User: The target is a PadR family transcriptional regulator from a Gemmatimonadota bacterium, and the binder is a nanobody, numbered sequentially along its chain.

Target: MGKYLLGEFEHLVLLTIIRLGDSAYGVSITNDLTAQTGKEVAQAATYLTLRRLEEKGWITGSAGEATAKRGGRVKRYYRITHAGLARVKESRDTLLSMWSGIGEQLS

Starting design: QVQLQESGGGLVQAGGSLRLSCAVSGITVSDAFTYWYRQAPGKQRELVAIIDTNGGADYADSAKGRFTISRDNTKNTVYLQMDNLKPEDTAVYYCNAEEGGVDYWGQGTQVTVSS

A model of the two together, with the target as the first chain:
Amino acid sequence: MGKYLLGEFEHLVLLTIIRLGDSAYGVSITNDLTAQTGKEVAQAATYLTLRRLEEKGWITGSAGEATAKRGGRVKRYYRITHAGLARVKESRDTLLSMWSGIGEQLS
Amino acid sequence: QVQLQESGGGLVQAGGSLRLSCAVSGITVSDAFTYWYRQAPGKQRELVAIIDTNGGADYADSAKGRFTISRDNTKNTVYLQMDNLKPEDTAVYYCNAEEGGVDYWGQGTQVTVSS
């Protein structure tokens, strides 16, 4: 069961990539995860997850153009694929279904 | 010119240990994200470990608790300490560094774990 759903951190990383749009790269993803979750997120954990998601074909990475402001350093930007989006929607729908009817018990 | 050269592979008995080295030239390892990958015959290459620019590390589930990635900035070298080796750890191990959005790969070093 769990093998066919996104891991919790994978899910969060994919959501962050969607939220960041054209600005999704390793550092910005890590910073947004920290900001949105209120938890310390290590860059190593983010980059490990990004490589796995890319290998699964759920995201794509591409080199961005260098900018003069940063001395011409290139960043690897990420975008979600159709397959990745399908996995996010499937995981969301499963979780929403499981949340159904238990809200009062959690109050 | 950027070059990564793995070494330290070999034949070892199950339960044994090996330390792999990735000697890097042409870039500074502390400015790079460095990964260890492995590929067993007939299988897809899999990510094993990462060390980030700040020295933070993370591991695949299969490596956690048994493998340790580290970096020596004075030697410009990244290491993978592999303990309690199992036959399923048999693979070619590759060093990969990402710097400035560009990936650099080594040639690989064979690790063979006999039962």

How does the nanobody sit?

Expert: All structures and binding effects here are computed, not measured. The nanobody lies against a target helix. Its Phe33 in CDR1, framework Leu47, and Ile50, Asp52 and Asp58 in CDR2 cover the target's Gln43, Ala44, Ala45, Tyr47 and Leu48. Further along, target Arg51 makes hydrogen bonds with the binder's Tyr35, Tyr37 and Asn96, and salt bridges with Glu98 and Asp103 in CDR3.

User: Does D52I+D58S undermine what the starting design does well?

Expert: No, it builds on it, with a large predicted gain, and becomes the working design. Ile52 gives up the aspartate's hydrogen bond to the backbone of target Ala44, but still packs against Gln43 and Ala44 and adds Tyr47. Ser58 keeps target Ala44 and Ala45 and adds Leu48. Elsewhere, the binder's Phe33 and Glu98 reach target Arg73, and Tyr37 reaches Glu55. Removing two charges from a largely nonpolar patch probably helps, though neither mutation can be credited alone.

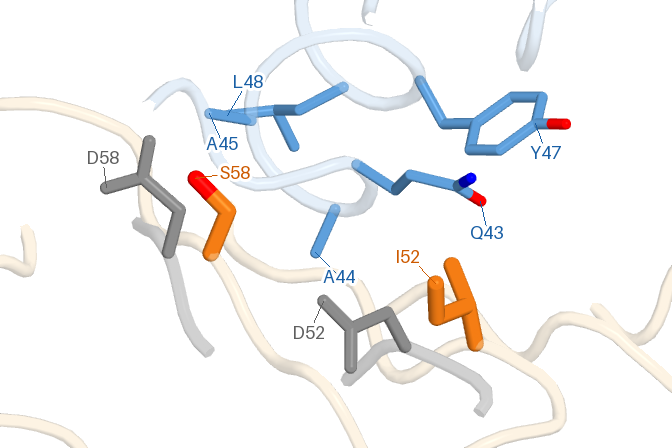
D52I+D58S by target Gln43, Ala44, Ala45, Tyr47 and Leu48, with old side chains gray, new ones orange and the target blue. Here and below, any dashes link polar atoms that lie close in one sampled model; the discussion ignores those that don't recur across predictions.

User: Is I50N favourable or unfavourable for binding?

Expert: Strongly unfavourable, as predicted. Ile50 nestles against target Ala44, Tyr47 and Leu48, while the asparagine variant has no reliable pose. A polar amide probably suits that greasy surface poorly.

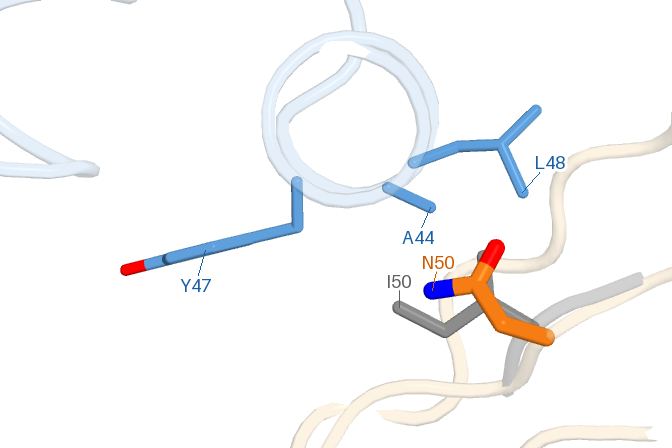
I50N, overlaid on the earlier pose, by target Ala44, Tyr47 and Leu48.

User: Does T53K+G100T compromise recognition of the target?

Expert: Yes, predicted recognition suffers badly, and the binding position becomes uncertain. Thr53 only grazes target Arg73, and Gly100 grazes Val74. Lysine might repel the arginine, or threonine might stiffen CDR3, but such faint contacts don't settle it.

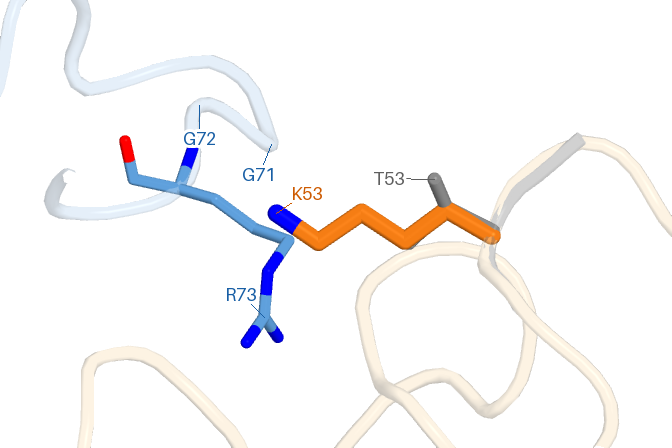
T53K, overlaid on the earlier pose, by target Gly71, Gly72 and Arg73.

User: Does Y35Q make the binder stick better?

Expert: No, predicted binding is much worse, with no dependable arrangement. Tyr35 rests against target Arg51. An aromatic ring offers arginine a broad, flat face, which glutamine presumably cannot replace.

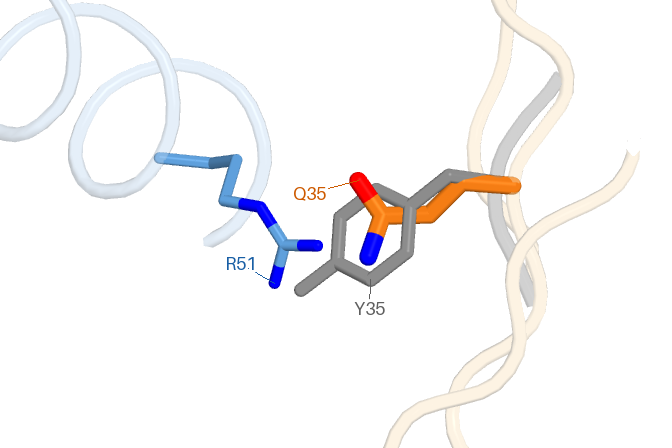
Y35Q, overlaid on the earlier pose, by target Arg51.

User: Does Y35Q+E98Y undermine the working design?

Expert: Yes, severely, by prediction, and the pose is unresolved. Besides losing the ring, this removes Glu98's salt bridges to target Arg51 and Arg73. Tyrosine at 98 offers no rescue, but since Y35Q already fares badly alone, its own cost is unknown.

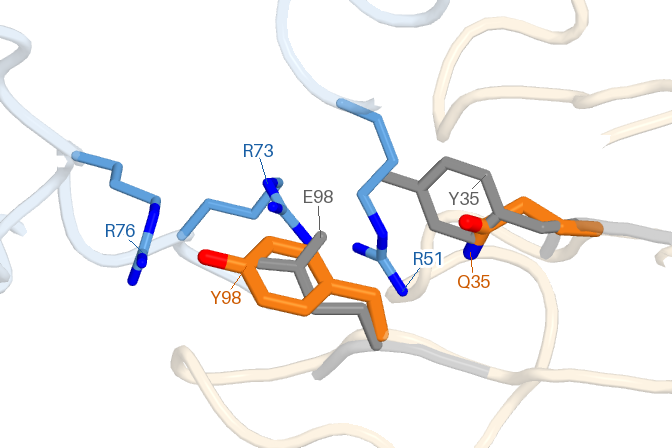
Y35Q+E98Y, overlaid on the earlier pose, by target Arg51, Arg73 and Arg76.

User: Is Y35L+N96E favourable or unfavourable?

Expert: The prediction is very unfavourable, without a settled complex. Two partners of target Arg51 change together: the Tyr35 ring and the hydrogen-bonding Asn96. Leucine lacks a flat face, and another acid near Glu98 and Asp103 may concentrate too much charge. Either could be responsible.

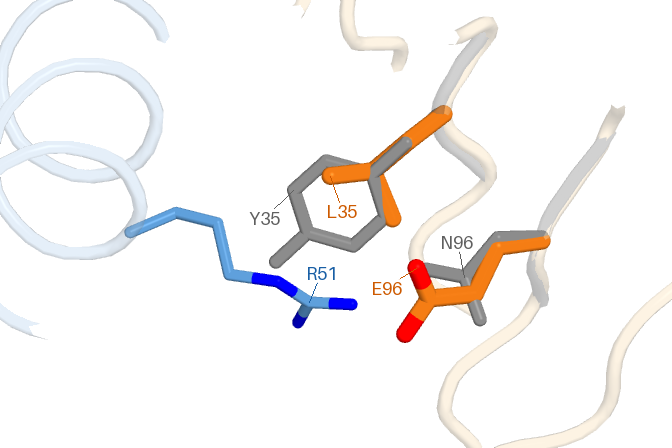
Y35L+N96E, overlaid on the earlier pose, by target Arg51.

User: Does I50F+Y59I compromise recognition?

Expert: Yes, modelled recognition falls sharply, and no clear pose emerges. Phenylalanine may be too bulky for Ile50's place against target Ala44, Tyr47 and Leu48. Tyr59 only brushes target Leu48, but its replacement could also contribute.

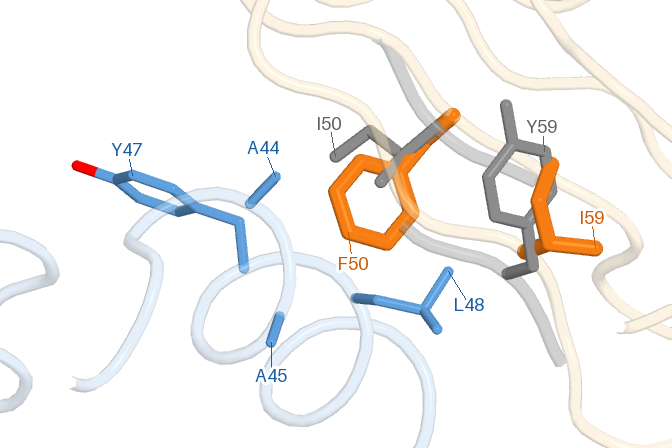
I50F+Y59I, overlaid on the earlier pose, by target Ala44, Tyr47 and Leu48.

User: Does S58Q+G100L tighten binding?

Expert: No, binding is expected to be far weaker, and the placement is unreliable. Ser58 sits against target Ala44, Ala45 and Leu48, where glutamine may lack room. Gly100, at the edge of target Val74, is replaced too, so the cause stays ambiguous.

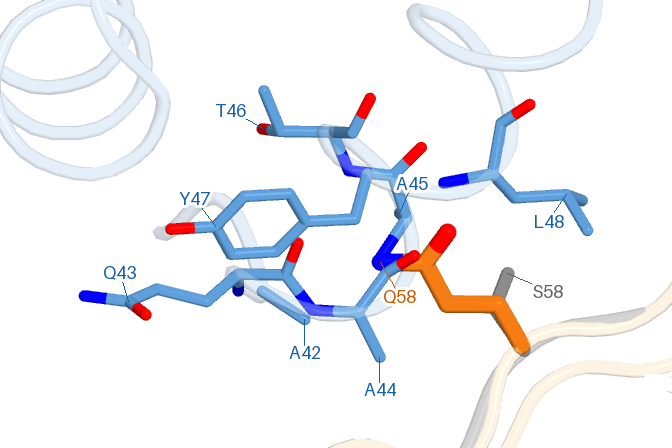
S58Q, overlaid on the earlier pose, by target Ala44, Ala45 and Leu48.

User: Does I52S+A57L undermine the working design's hold?

Expert: Yes, the predicted loss is large, with no trustworthy pose. Serine probably cannot cover target Gln43, Ala44 and Tyr47 as Ile52 does. Leucine also adds bulk where Ala57 just skims target Ala44, and the two effects can't be separated.

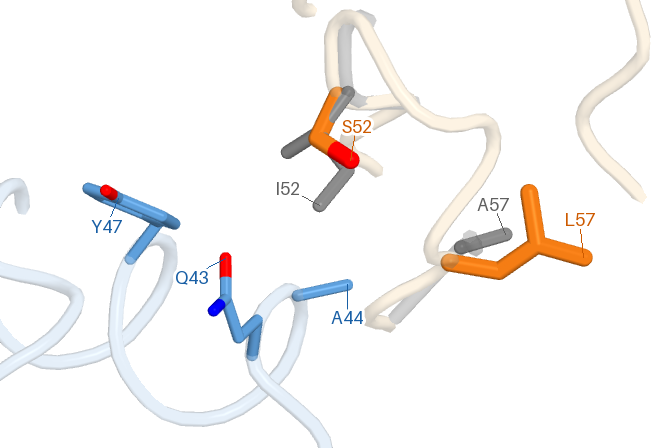
I52S+A57L, overlaid on the earlier pose, by target Gln43, Ala44 and Tyr47.

User: Is S58P favourable or unfavourable?

Expert: Highly unfavourable in the prediction, which leaves the pose in doubt. Proline restricts the backbone and has no amide hydrogen, so it may distort the stretch that holds Ser58 against target Ala44, Ala45 and Leu48.

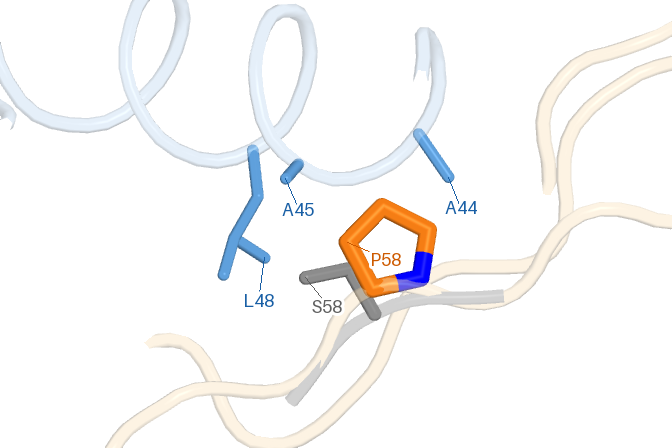
S58P, overlaid on the earlier pose, by target Ala44, Ala45 and Leu48.

User: Does F33W compromise recognition?

Expert: Yes, computed recognition is far poorer, and the binder finds no definite position. Phe33 packs against target Tyr47 and Arg73. Tryptophan is also aromatic, so its greater size or different shape is the likely problem.

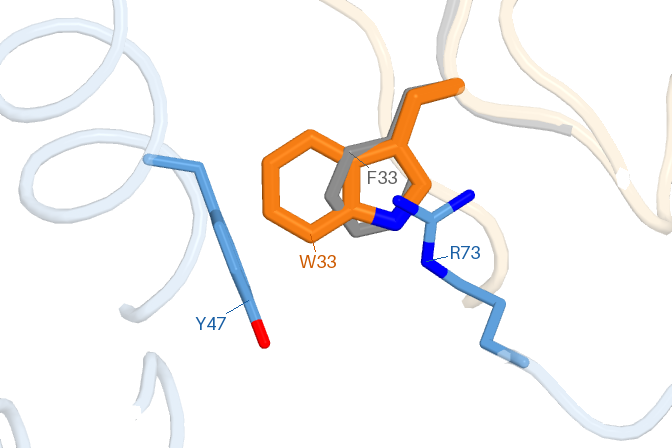
F33W, overlaid on the earlier pose, by target Tyr47 and Arg73.

User: Does N96G+D103N help the binder stick?

Expert: No, predicted binding drops steeply, with no convincing pose. Glycine removes the side chain that hydrogen-bonds to target Arg51, and asparagine removes the charge behind Asp103's salt bridge to it. This suggests the network matters, without showing which link matters more.

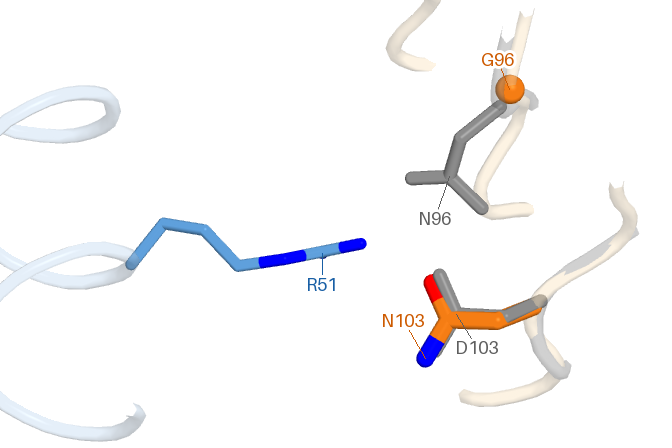
N96G+D103N, overlaid on the earlier pose, by target Arg51.

User: Does I50G undermine the working design?

Expert: Yes, heavily, according to the prediction, and the docking is uncertain. Glycine presumably leaves a gap where isoleucine meets target Ala44, Tyr47 and Leu48.

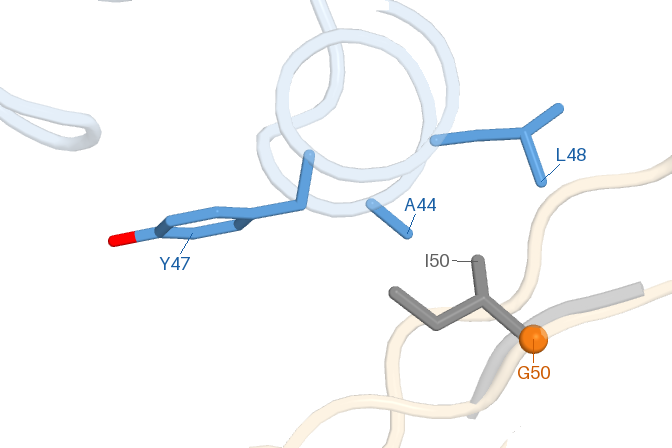
I50G, overlaid on the earlier pose, by target Ala44, Tyr47 and Leu48.

User: Is G101T favourable or unfavourable?

Expert: It is predicted to be favourable, and joins the working design. Gly101 in CDR3 has no lasting contact, whereas threonine packs against Ala63 on a target strand. That small nonpolar contact probably helps by extending the interface beyond the helix.

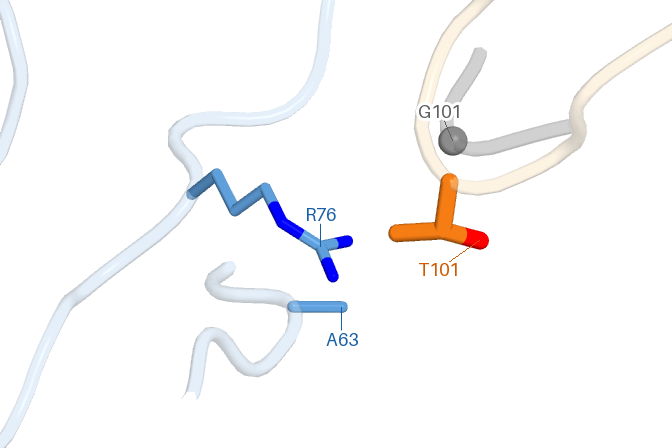
G101T by target Ala63 and Arg76.

User: Does G56Q+S58A compromise recognition?

Expert: No, predicted recognition improves, and both mutations are carried forward. Gly56 in CDR2 hardly reaches target Ala44, while glutamine hydrogen-bonds to the backbone of Gln43 and Ala44. Ala58 retains target Ala44 and Leu48 but loses Ala45. The new bonds are a plausible explanation, though alanine may also suit this nonpolar spot.

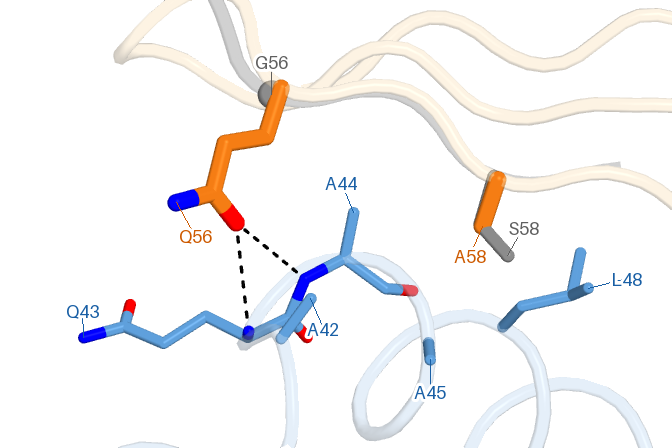
G56Q+S58A by target Gln43, Ala44, Ala45 and Leu48.

User: Does Q56I make the binder stick better?

Expert: No, predicted binding is much worse, and the pose is unclear. Isoleucine's side chain cannot form glutamine's hydrogen bonds to the backbone of target Gln43 and Ala44. Since glycine is tolerated here, branched, greasy bulk beside that polar backbone probably adds to the loss.

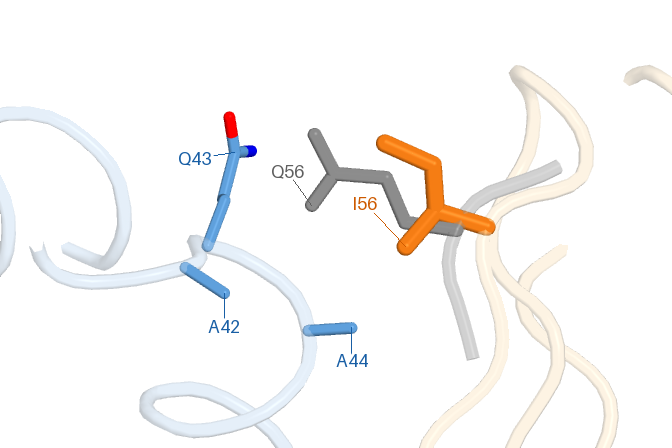
Q56I by target Ala42, Gln43 and Ala44.

User: Does I50W undermine the working design?

Expert: Yes, the modelled setback is large, with no secure pose. Ile50 now packs against target Tyr47 and Leu48, and tryptophan probably overfills that space. Together with the other replacements here, this suggests that size and shape matter as well as hydrophobicity.

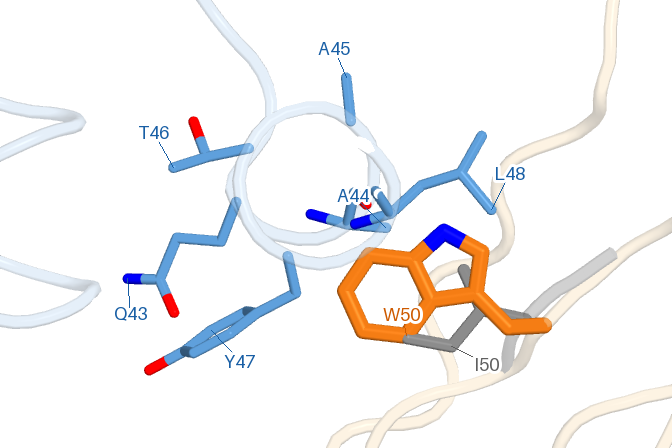
I50W, overlaid on the earlier pose, by target Ala44, Tyr47 and Leu48.

User: Which design is best overall?

Expert: The one carrying D52I+G56Q+D58A+G101T relative to the start. It is predicted to bind far better than the starting design, and its modelled interface is confident.

Final design: QVQLQESGGGLVQAGGSLRLSCAVSGITVSDAFTYWYRQAPGKQRELVAIIITNGQAAYADSAKGRFTISRDNTKNTVYLQMDNLKPEDTAVYYCNAEEGTVDYWGQGTQVTVSS

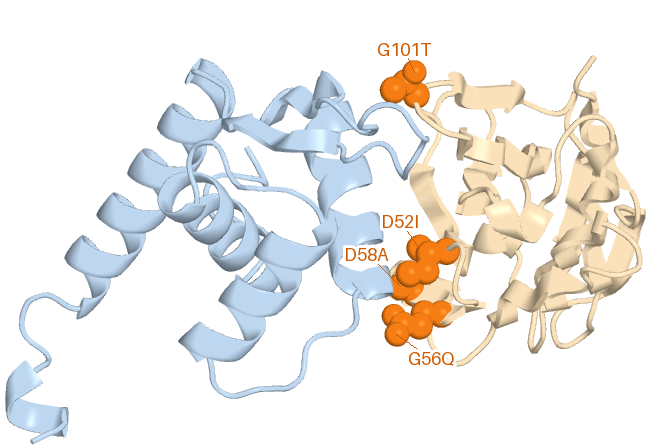
The final complex, with the target pale blue, the binder pale orange and side chains that differ from the start as orange spheres.

User: What does this target want from a binder?

Expert: The predictions favour close, uncharged packing on the target's Ala44, Tyr47 and Leu48. On the binder, that means isoleucine at 50 and 52, phenylalanine at 33, leucine at 47 and a small residue such as alanine at 58. At the edges, they favour Gln56 for bonding to the target's backbone and Thr101 for reaching its Ala63.

They also favour surrounding target Arg51 with an aromatic ring at binder position 35, hydrogen-bond partners at 37 and 96, and acids at 98 and 103. The support is firmest for Tyr35, since 96, 98 and 103 change only in paired mutations and 37 is never varied.

They disfavour polar, tiny or oversized replacements at 50, tryptophan at 33, glutamine at 35, isoleucine at 56, proline at 58, and stripping away the binder's partners for target Arg51.